# A nanobody against an Accumulibacter acyl carrier protein

## The site

This site poses a problem of mixed chemistry: a largely helical patch of leucine, methionine and isoleucine side chains is interspersed with aspartates and glutamates. A binder has to cover the greasy surface while leaving the nearby carboxylates either solvated or paired. The target is an acyl carrier protein from an unclassified Candidatus Accumulibacter, and the binder is a nanobody (VHH). Nothing here has been tested at the bench, so all structures and effects on binding are model predictions.

Target sequence: MNELFALIAAALKLPPSAIEPGTSMKNTPAWDSLAHMELIIGIEDRYQVILDADEIADMSSVASIITQLAKRGLVDDAA

Starting nanobody: EVQLQESGGGLVQAGGSLRLSCAASGSTFIIDLAGWYRQAPGKQREVVAVIEADGTAYYVDSVKGRFTISRDNAKNTVYLQMNSLKPEDTAVYYCNVIAQGDTLTREWGKGTLVTVSS

Co-folded model of the target and the binder:
Amino acid sequence: MNELFALIAAALKLPPSAIEPGTSMKNTPAWDSLAHMELIIGIEDRYQVILDADEIADMSSVASIITQLAKRGLVDDAA
Amino acid sequence: EVQLQESGGGLVQAGGSLRLSCAASGSTFIIDLAGWYRQAPGKQREVVAVIEADGTAYYVDSVKGRFTISRDNAKNTVYLQMNSLKPEDTAVYYCNVIAQGDTLTREWGKGTLVTVSS
Repeated sequence: MNELFALIAAALKLPPSAIEPGTSMKNTPAWDSLAHMELIIGIEDRYQVILDADEIADMSSVASIITQLAKRGLVDDAA
Repeated sequence: EVQLQESGGGLVQAGGSLRLSCAASGSTFIIDLAGWYRQAPGKQREVVAVIEADGTAYYVDSVKGRFTISRDNAKNTVYLQMNSLKPEDTAVYYCNVIAQGDTLTREWGKGTLVTVSS
């Protein structure tokens, strides 16, 4: 879990302390389309997966990223 | 299904320019998001630039002012104009699109090599 938050923070160019489950593209100006795709390929590289378009469309918040990765068995969905 | 054809790579001297093209073909579709990515030898793949359906473009800091991403919706083609090339720009460049047709799909190109000599 901490590794995922660190990965997300790095992609958004934010300190890890700024990342929480409610952090989203809606409430985070730094989370633009560029940062989003950096985050996606970072996840793909870390977890050795290829995410499809439907999964990526549902990955607009930290909480939803956790949900999508948990569906793949890559993370636990506990906070 | 969407198929991607990248072109425009090659060998160029530092300070030179190249224009990459990514032509998308297949059934009727709209490109929702397109991007150029690169992978240098021994390094992880990185985002270079992305462009939204409305033409809004984003760039990583290392290429701002030198690279321009654009799209021609009539041709379903995405471009990357690369100016003031540096040896550190040497990489295989990949195109990736998220396309909306009957379904939402994500496709990668095969890559085109750009070599910038000093």

Residues are numbered sequentially along each chain, with no antibody numbering scheme. Substitutions are always in the binder, and each mutant is made from and compared with the parent, meaning the best design at that point.

At the start, the binder's Leu33 (CDR1), Tyr37 and Val47 (framework) and Val50 (CDR2) together cover the target's helical stretch from Ser33 to Ile41. At one end, binder Glu52, Tyr58 and Val60 meet the target's Asp32 to Leu34. At the other, CDR3 brings Leu104 and Arg106 to the target surface around Glu44 and Ala53.

## The central helix and its flanks

Predicted affinity goes down for the mutant combining Leu33Arg, Val50Leu and Leu104Val, and the nanobody docks differently. Binder position 33 trades packing on target Met37 for a salt bridge with Glu44. Position 50 leaves the target's Ser33 and Leu34 to lie on Met37 and Ile41, and position 104 moves from target Ala53 to Ile50. The new ion pair apparently does not make up for the rearrangement, though no single substitution can be blamed. The parent stays.

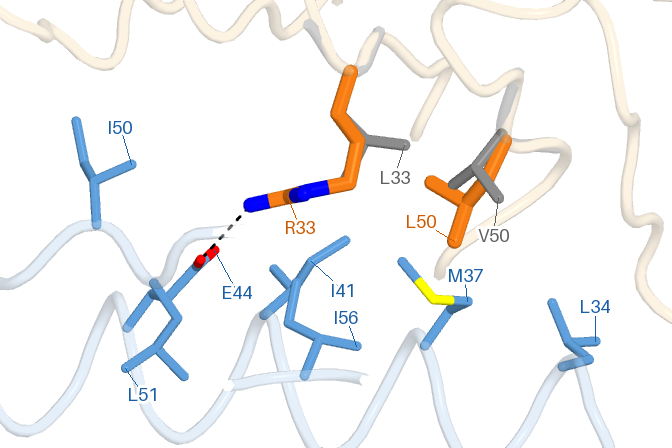
Val50Leu and Leu33Arg near target Met37, Ile41 and Glu44, with the old binder laid onto the new pose; old side chains are gray, new ones orange and target residues blue. Throughout, dashed lines are the polar contacts of just the one model drawn; the text counts only contacts that most of the models share.

Next to the parent, Glu52Thr is predicted to bind far worse. In CDR2, Glu52 packs against target Ser33 and hydrogen-bonds to it, whereas the threonine mutant cannot be placed on the target with confidence. Threonine can also form hydrogen bonds, but it is shorter, branched and neutral, so the glutamate's reach or charge probably matters.

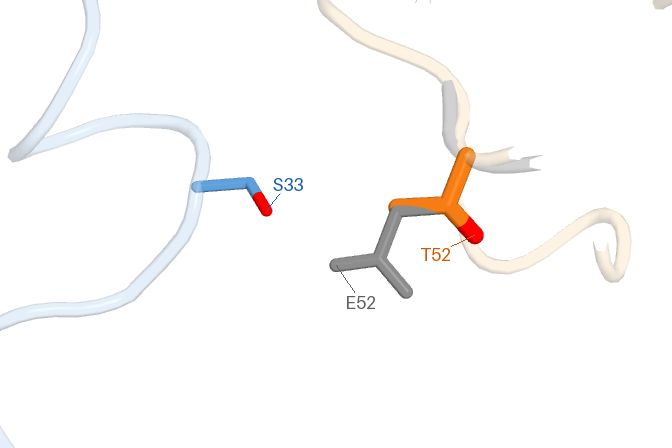
Glu52Thr beside target Ser33, with the mutant laid onto the parent's pose.

With Arg106Met, binding is likely to be comparable, and the parent is kept. The CDR3 arginine forms a salt bridge with target Glu44, hydrogen-bonds to the backbone of Leu51 and packs on Ala53 and Ile56. Methionine retains only the packing, which suggests that a long neutral chain can do without the polar contacts. Elsewhere, binder Trp108 gains target Ile41, while binder Val47 and Val60 lose some of their hold on the helix.

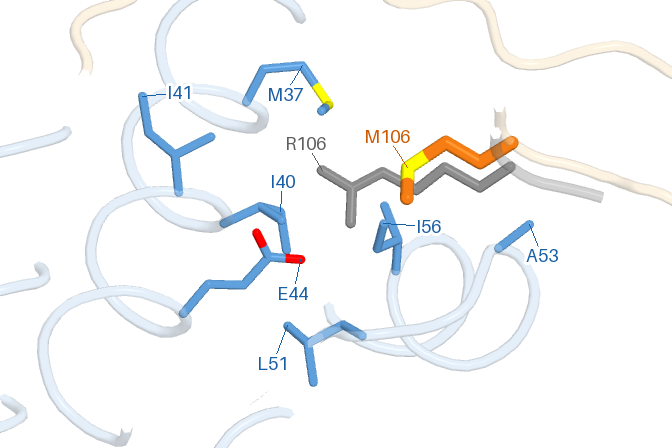
Arg106Met among target Glu44, Leu51, Ala53 and Ile56.

For the mutant carrying Leu33Arg, Val50Ile and Glu52Tyr, the modelled strength of binding shrinks sharply. No reliable pose emerges to replace the parent's contacts with target Ser33, Leu34 and Met37. The mutant puts a charge where leucine covered methionine and also removes the glutamate, but these effects cannot be separated from each other or from the added bulk at position 50.

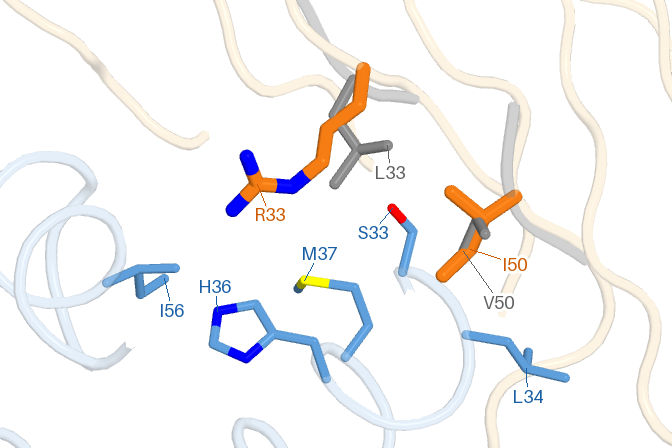
Leu33Arg and Val50Ile near target Ser33, Leu34 and Met37, with the mutant laid onto the parent's pose.

## CDR3 and the target's Glu44

With the parent as the baseline, Arg106Lys lowers predicted affinity. Lysine keeps the salt bridge to target Glu44, the hydrogen bond to the Leu51 backbone and the packing on Ala53 and Ile56, so the contacts do not explain the loss. Preserving the positive charge is evidently not enough.

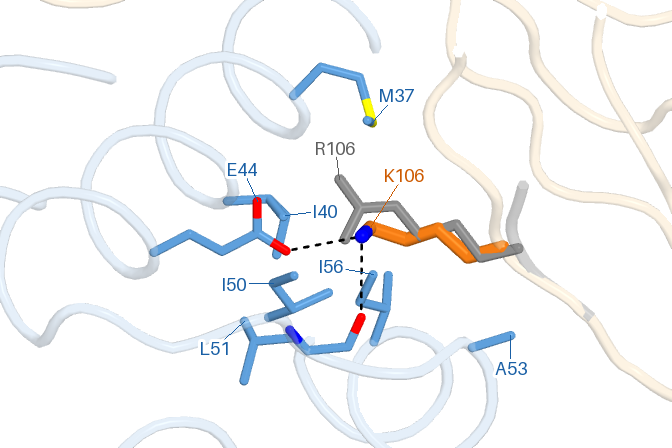
Arg106Lys with target Glu44, Leu51, Ala53 and Ile56.

Computed affinity for Arg106Leu falls steeply. Arginine spans the target from Glu44 to Ile56, but with leucine the complex has no dependable pose. Since methionine is tolerated, lost charge is an unlikely sole cause, and leucine's shorter, forked shape may fit poorly.

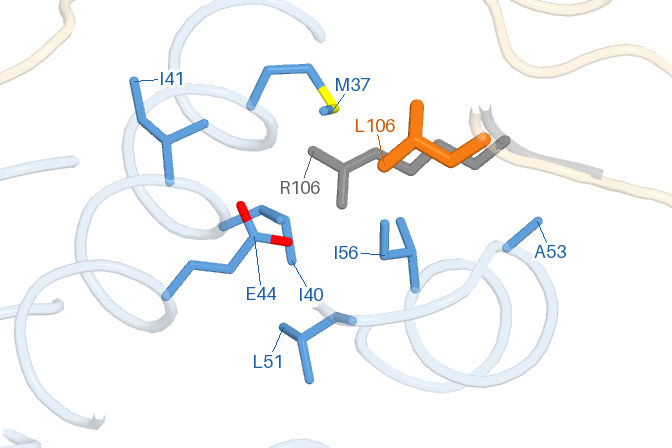
Arg106Leu near target Glu44, Ala53 and Ile56, with the mutant laid onto the parent's pose.

The mutant with Tyr58Arg, Tyr59Phe and Arg106Ser is expected to bind worse than the parent. In CDR2, Arg58 gains a salt bridge to target Asp32 but gives up tyrosine's packing on Ser33, and position 59 only grazes Leu34 with either ring. Ser106 keeps just the contact with target Ala53, while binder Val50 loses Met37 and Val60 loses Leu34. The thinner packing could outweigh the new salt bridge, although the substitutions are not tested apart here.

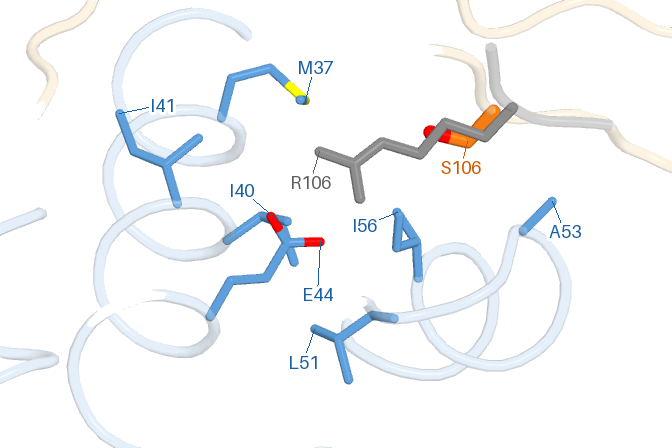
Arg106Ser facing target Glu44, Leu51, Ala53 and Ile56.

## The rims at target Ala53 and Leu34

If Thr105Phe is made, binding is likely to be better, and this mutant becomes the parent. Both threonine and phenylalanine at this CDR3 position merely brush target Ala53, so the contacts offer no explanation. An effect on the loop's conformation is possible.

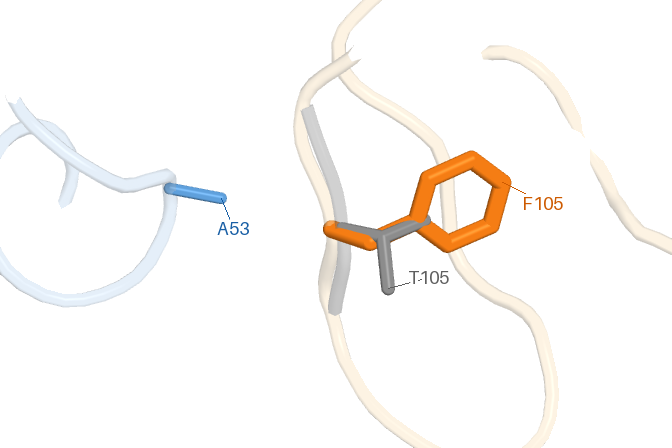
Thr105Phe next to target Ala53.

For Tyr58Pro, the predicted strength of binding grows, and proline is carried forward along with Phe105. Tyrosine lies across target Asp32, Ser33 and Leu34, whereas proline touches only Leu34. Across the interface, the binder's framework Arg45 gains a salt bridge with target Asp45. The smaller, more rigid residue may let the nanobody settle differently against the helix.

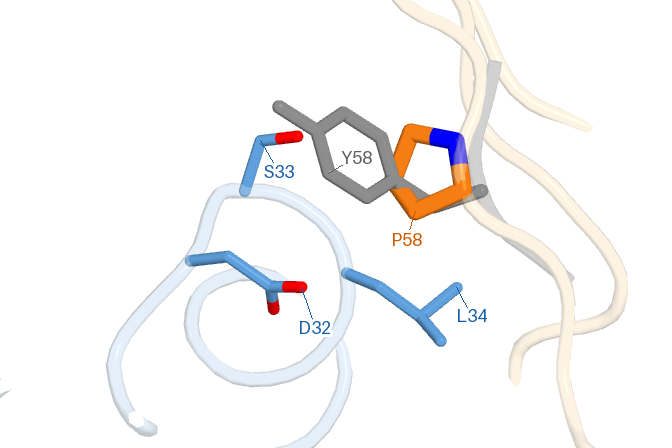
Tyr58Pro beside target Asp32, Ser33 and Leu34.

Arg106Tyr keeps computed affinity at about the parent's level and is not adopted. The salt bridge to target Glu44 becomes a hydrogen bond, and the bond to the Leu51 backbone disappears. In exchange, the ring packs on Glu44 and Leu51 as well as Ala53 and Ile56, and binder Leu33 picks up target Ser33. Broader packing seems to balance the lost charge.

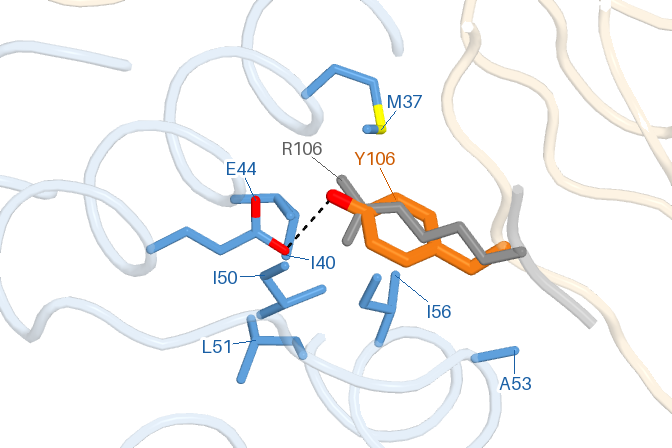
Arg106Tyr against target Glu44, Leu51, Ala53 and Ile56.

Predicted affinity for Tyr59His goes down. Either side chain at this CDR2 position makes only glancing contact with target Leu34, and binder Val60 actually gains packing on that leucine. The interface gives no clear reason for the decline, and tyrosine stays.

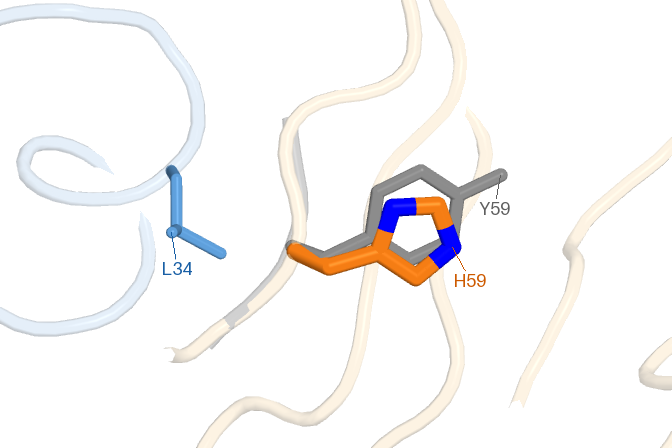
Tyr59His near target Leu34.

Against the parent, the combination of Pro58Arg, Gln100Leu and Phe105Thr is modelled to bind far worse. Arg58 keeps proline's contact with target Leu34 and adds packing and a salt bridge at Asp32, and binder Val60 also gains Leu34. In CDR3, position 100 has no lasting target contact before or after, and position 105 still only skims Ala53. Undoing the earlier phenylalanine gain may contribute, but the contacts do not account for so large a drop.

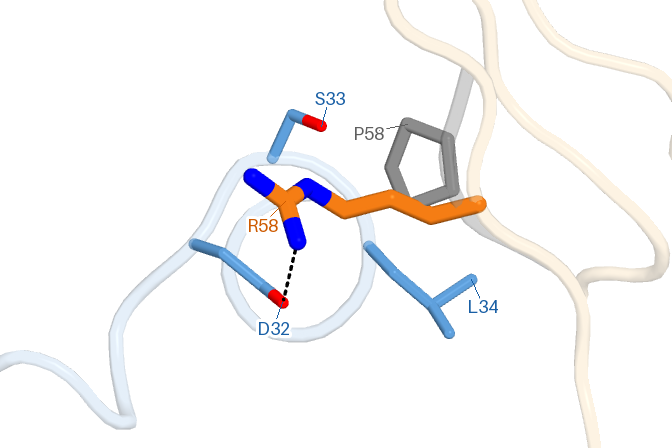
Pro58Arg with target Asp32, Ser33 and Leu34.

## CDR2 and the target's Ser33

With Glu52Arg, binding is likely to be much poorer. The parent's hydrogen bond and packing at target Ser33 give way to a complex that cannot be modelled with confidence. Arginine has ample length, but it donates hydrogen bonds where glutamate accepts them, which suggests that reach alone is insufficient.

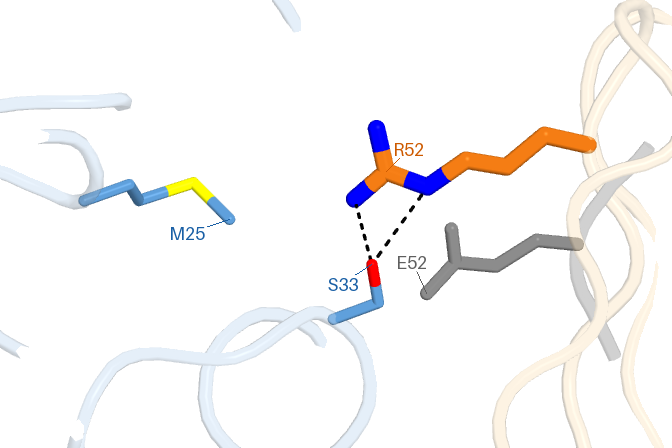
Glu52Arg near target Met25 and Ser33.

For the mutant with Thr28Ile, Pro58Arg and Arg106Tyr, the expected strength of binding grows, and it becomes the parent. Position 28 in CDR1 makes no steady target contact as either residue. Arg58 keeps target Leu34, packs and pairs with Asp32, and this time also hydrogen-bonds to Ser33. Tyr106 again replaces arginine's polar contacts with a hydrogen bond to target Glu44 and broad packing.

Binder Leu33, Val47 and Val60 gain packing on target Ser33, Met37 and Leu34 respectively, while Leu104 eases off Ala53. Arg106Tyr alone was neutral and Arg58 has appeared in two weaker mutants, so the gain can only be assigned to the combination.

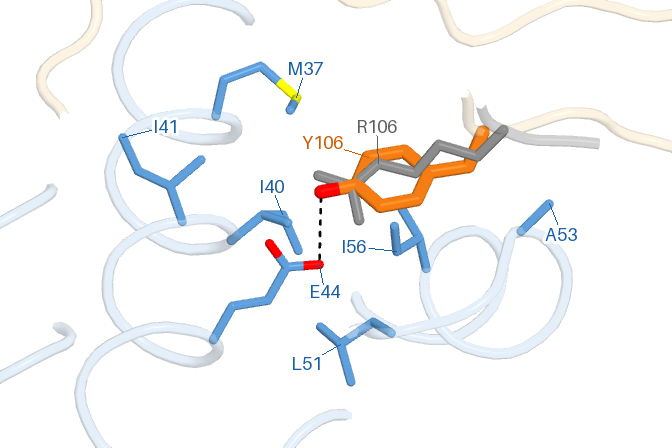
Arg106Tyr with target Glu44, Leu51, Ala53 and Ile56.

Relative to this parent, Glu52Leu greatly lowers predicted affinity. Leucine still packs on target Ser33 but cannot hydrogen-bond to it. Binder Arg58 also loses its hydrogen bond to Ser33 and its packing on Asp32, and binder Leu33 slips off Ser33, although Leu104 regains target Ala53. The carboxylate appears to help organize this whole corner.

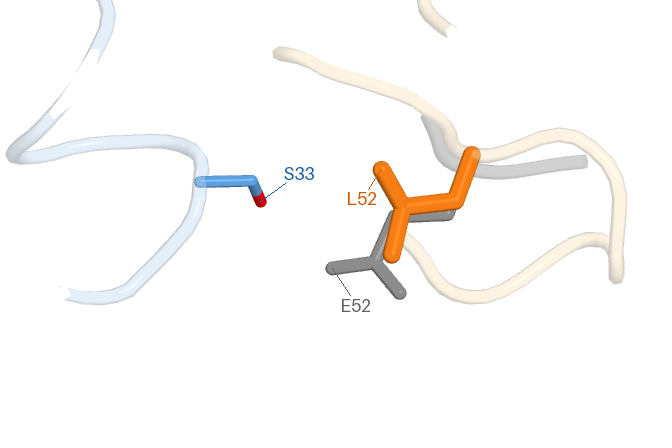
Glu52Leu against target Ser33.

## CDR3 and the target's Ala53

Modelled affinity for Leu104Thr goes down. The parent's leucine lightly touches target Ala53, Asp54 and Ala57, while threonine packs on Ala53 alone, and binder Val47 loses target Met37. A larger nonpolar residue may cover this rim better, even through loose contacts.

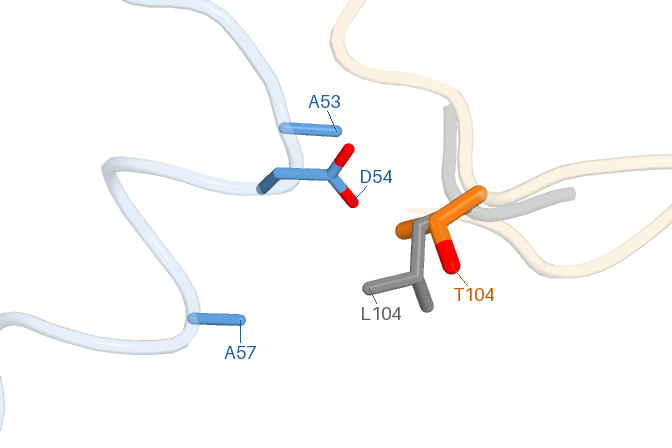
Leu104Thr near target Ala53, Asp54 and Ala57.

Tyr106Asn is predicted to bind far worse than the parent. Asparagine hydrogen-bonds to the backbone of target Leu51 and packs on Ala53, but no longer reaches Glu44 or Ile56. Binder Ile98 moves onto target Met37 and Ile56, and Leu104 onto Ala53, while binder Leu33, Val47 and Val60 all lose contacts along the central helix. A short side chain probably leaves too much of this surface unfilled.

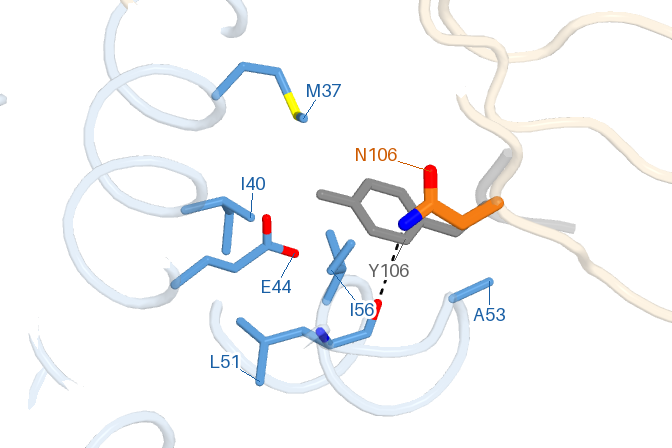
Tyr106Asn among target Glu44, Leu51, Ala53 and Ile56.

## CDR1 and the target's Met37

If Leu33Trp is made, binding is likely to be much poorer. The binder's leucine packs on target Ser33 and Met37, and tryptophan keeps both while extending to Met25 and His36. The wider contact brings no benefit, perhaps because a rigid ring fits this spot badly.

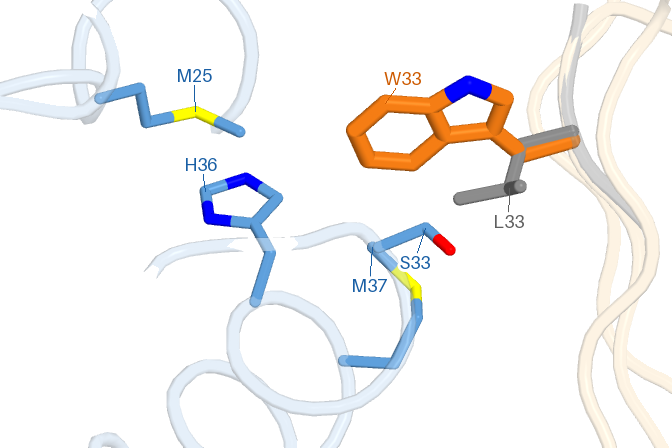
Leu33Trp with target Met25, Ser33, His36 and Met37.

For Leu33Phe, the computed strength of binding shrinks sharply. Phenylalanine touches the same target residues as leucine, Ser33 and Met37, while binder Val60 loses target Leu34 and Leu104 gains Ala53. These small shifts hardly explain the size of the loss, but both aromatic results point to a preference for leucine's compact aliphatic shape.

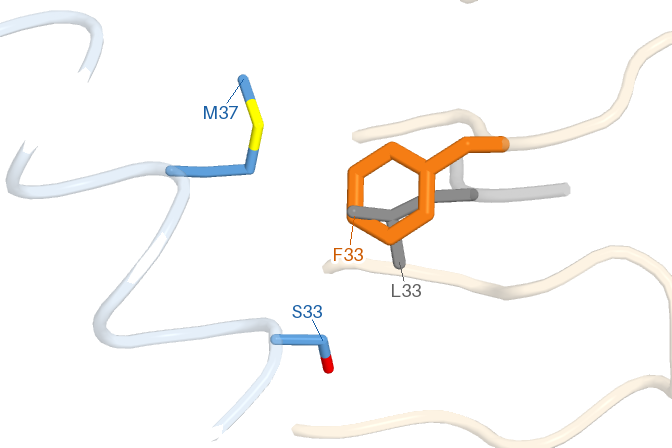
Leu33Phe against target Ser33 and Met37.

## The interface as a whole

The best design carries Thr28Ile, Tyr58Arg, Thr105Phe and Arg106Tyr. It is predicted to bind far better than the starting nanobody, and its interface is modelled with confidence.

Final nanobody: EVQLQESGGGLVQAGGSLRLSCAASGSIFIIDLAGWYRQAPGKQREVVAVIEADGTARYVDSVKGRFTISRDNAKNTVYLQMNSLKPEDTAVYYCNVIAQGDTLFYEWGKGTLVTVSS

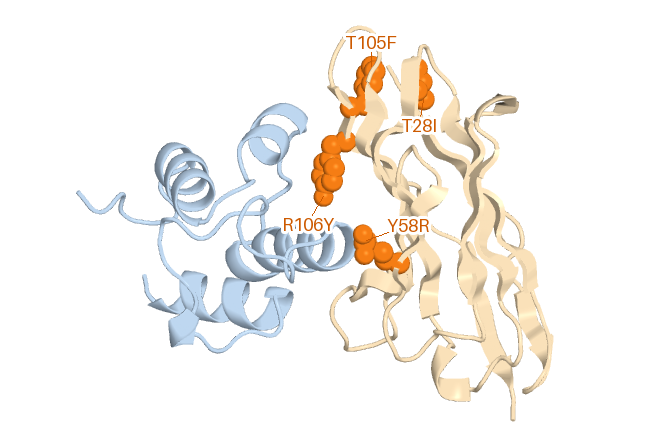
The final complex, with the target in pale blue, the binder in pale orange and side chains that differ from the start as orange spheres.

The predictions favor a nonpolar center over the target's Leu34, Met37 and Ile41, supplied by binder Leu33, Tyr37, Val47, Val50, Val60 and Trp108. Leucine is preferred over aromatic rings at binder position 33. Beside this patch, framework Arg45 pairs with target Glu44 and Asp45, though it was never varied.

At the target's Ser33, the predictions strongly favor binder Glu52, a hydrogen-bond acceptor with reach, over threonine, arginine or leucine. Binder position 58 is more permissive: proline improves on tyrosine, and arginine pairs with target Asp32 in the best design, although its benefit is never isolated.

Binder position 106 does best with a long or broad side chain that reaches target Ala53 and Ile56. Tyrosine, arginine and methionine all serve, so charge is optional, while leucine, asparagine and lysine are disfavored. At the rim, the predictions favor binder Tyr59, Leu104 and Phe105 over the smaller, more polar residues tried, despite their light contacts. They argue against shortening position 106, giving up the carboxylate at 52, or assuming that an extra salt bridge or a larger contact patch will tighten binding.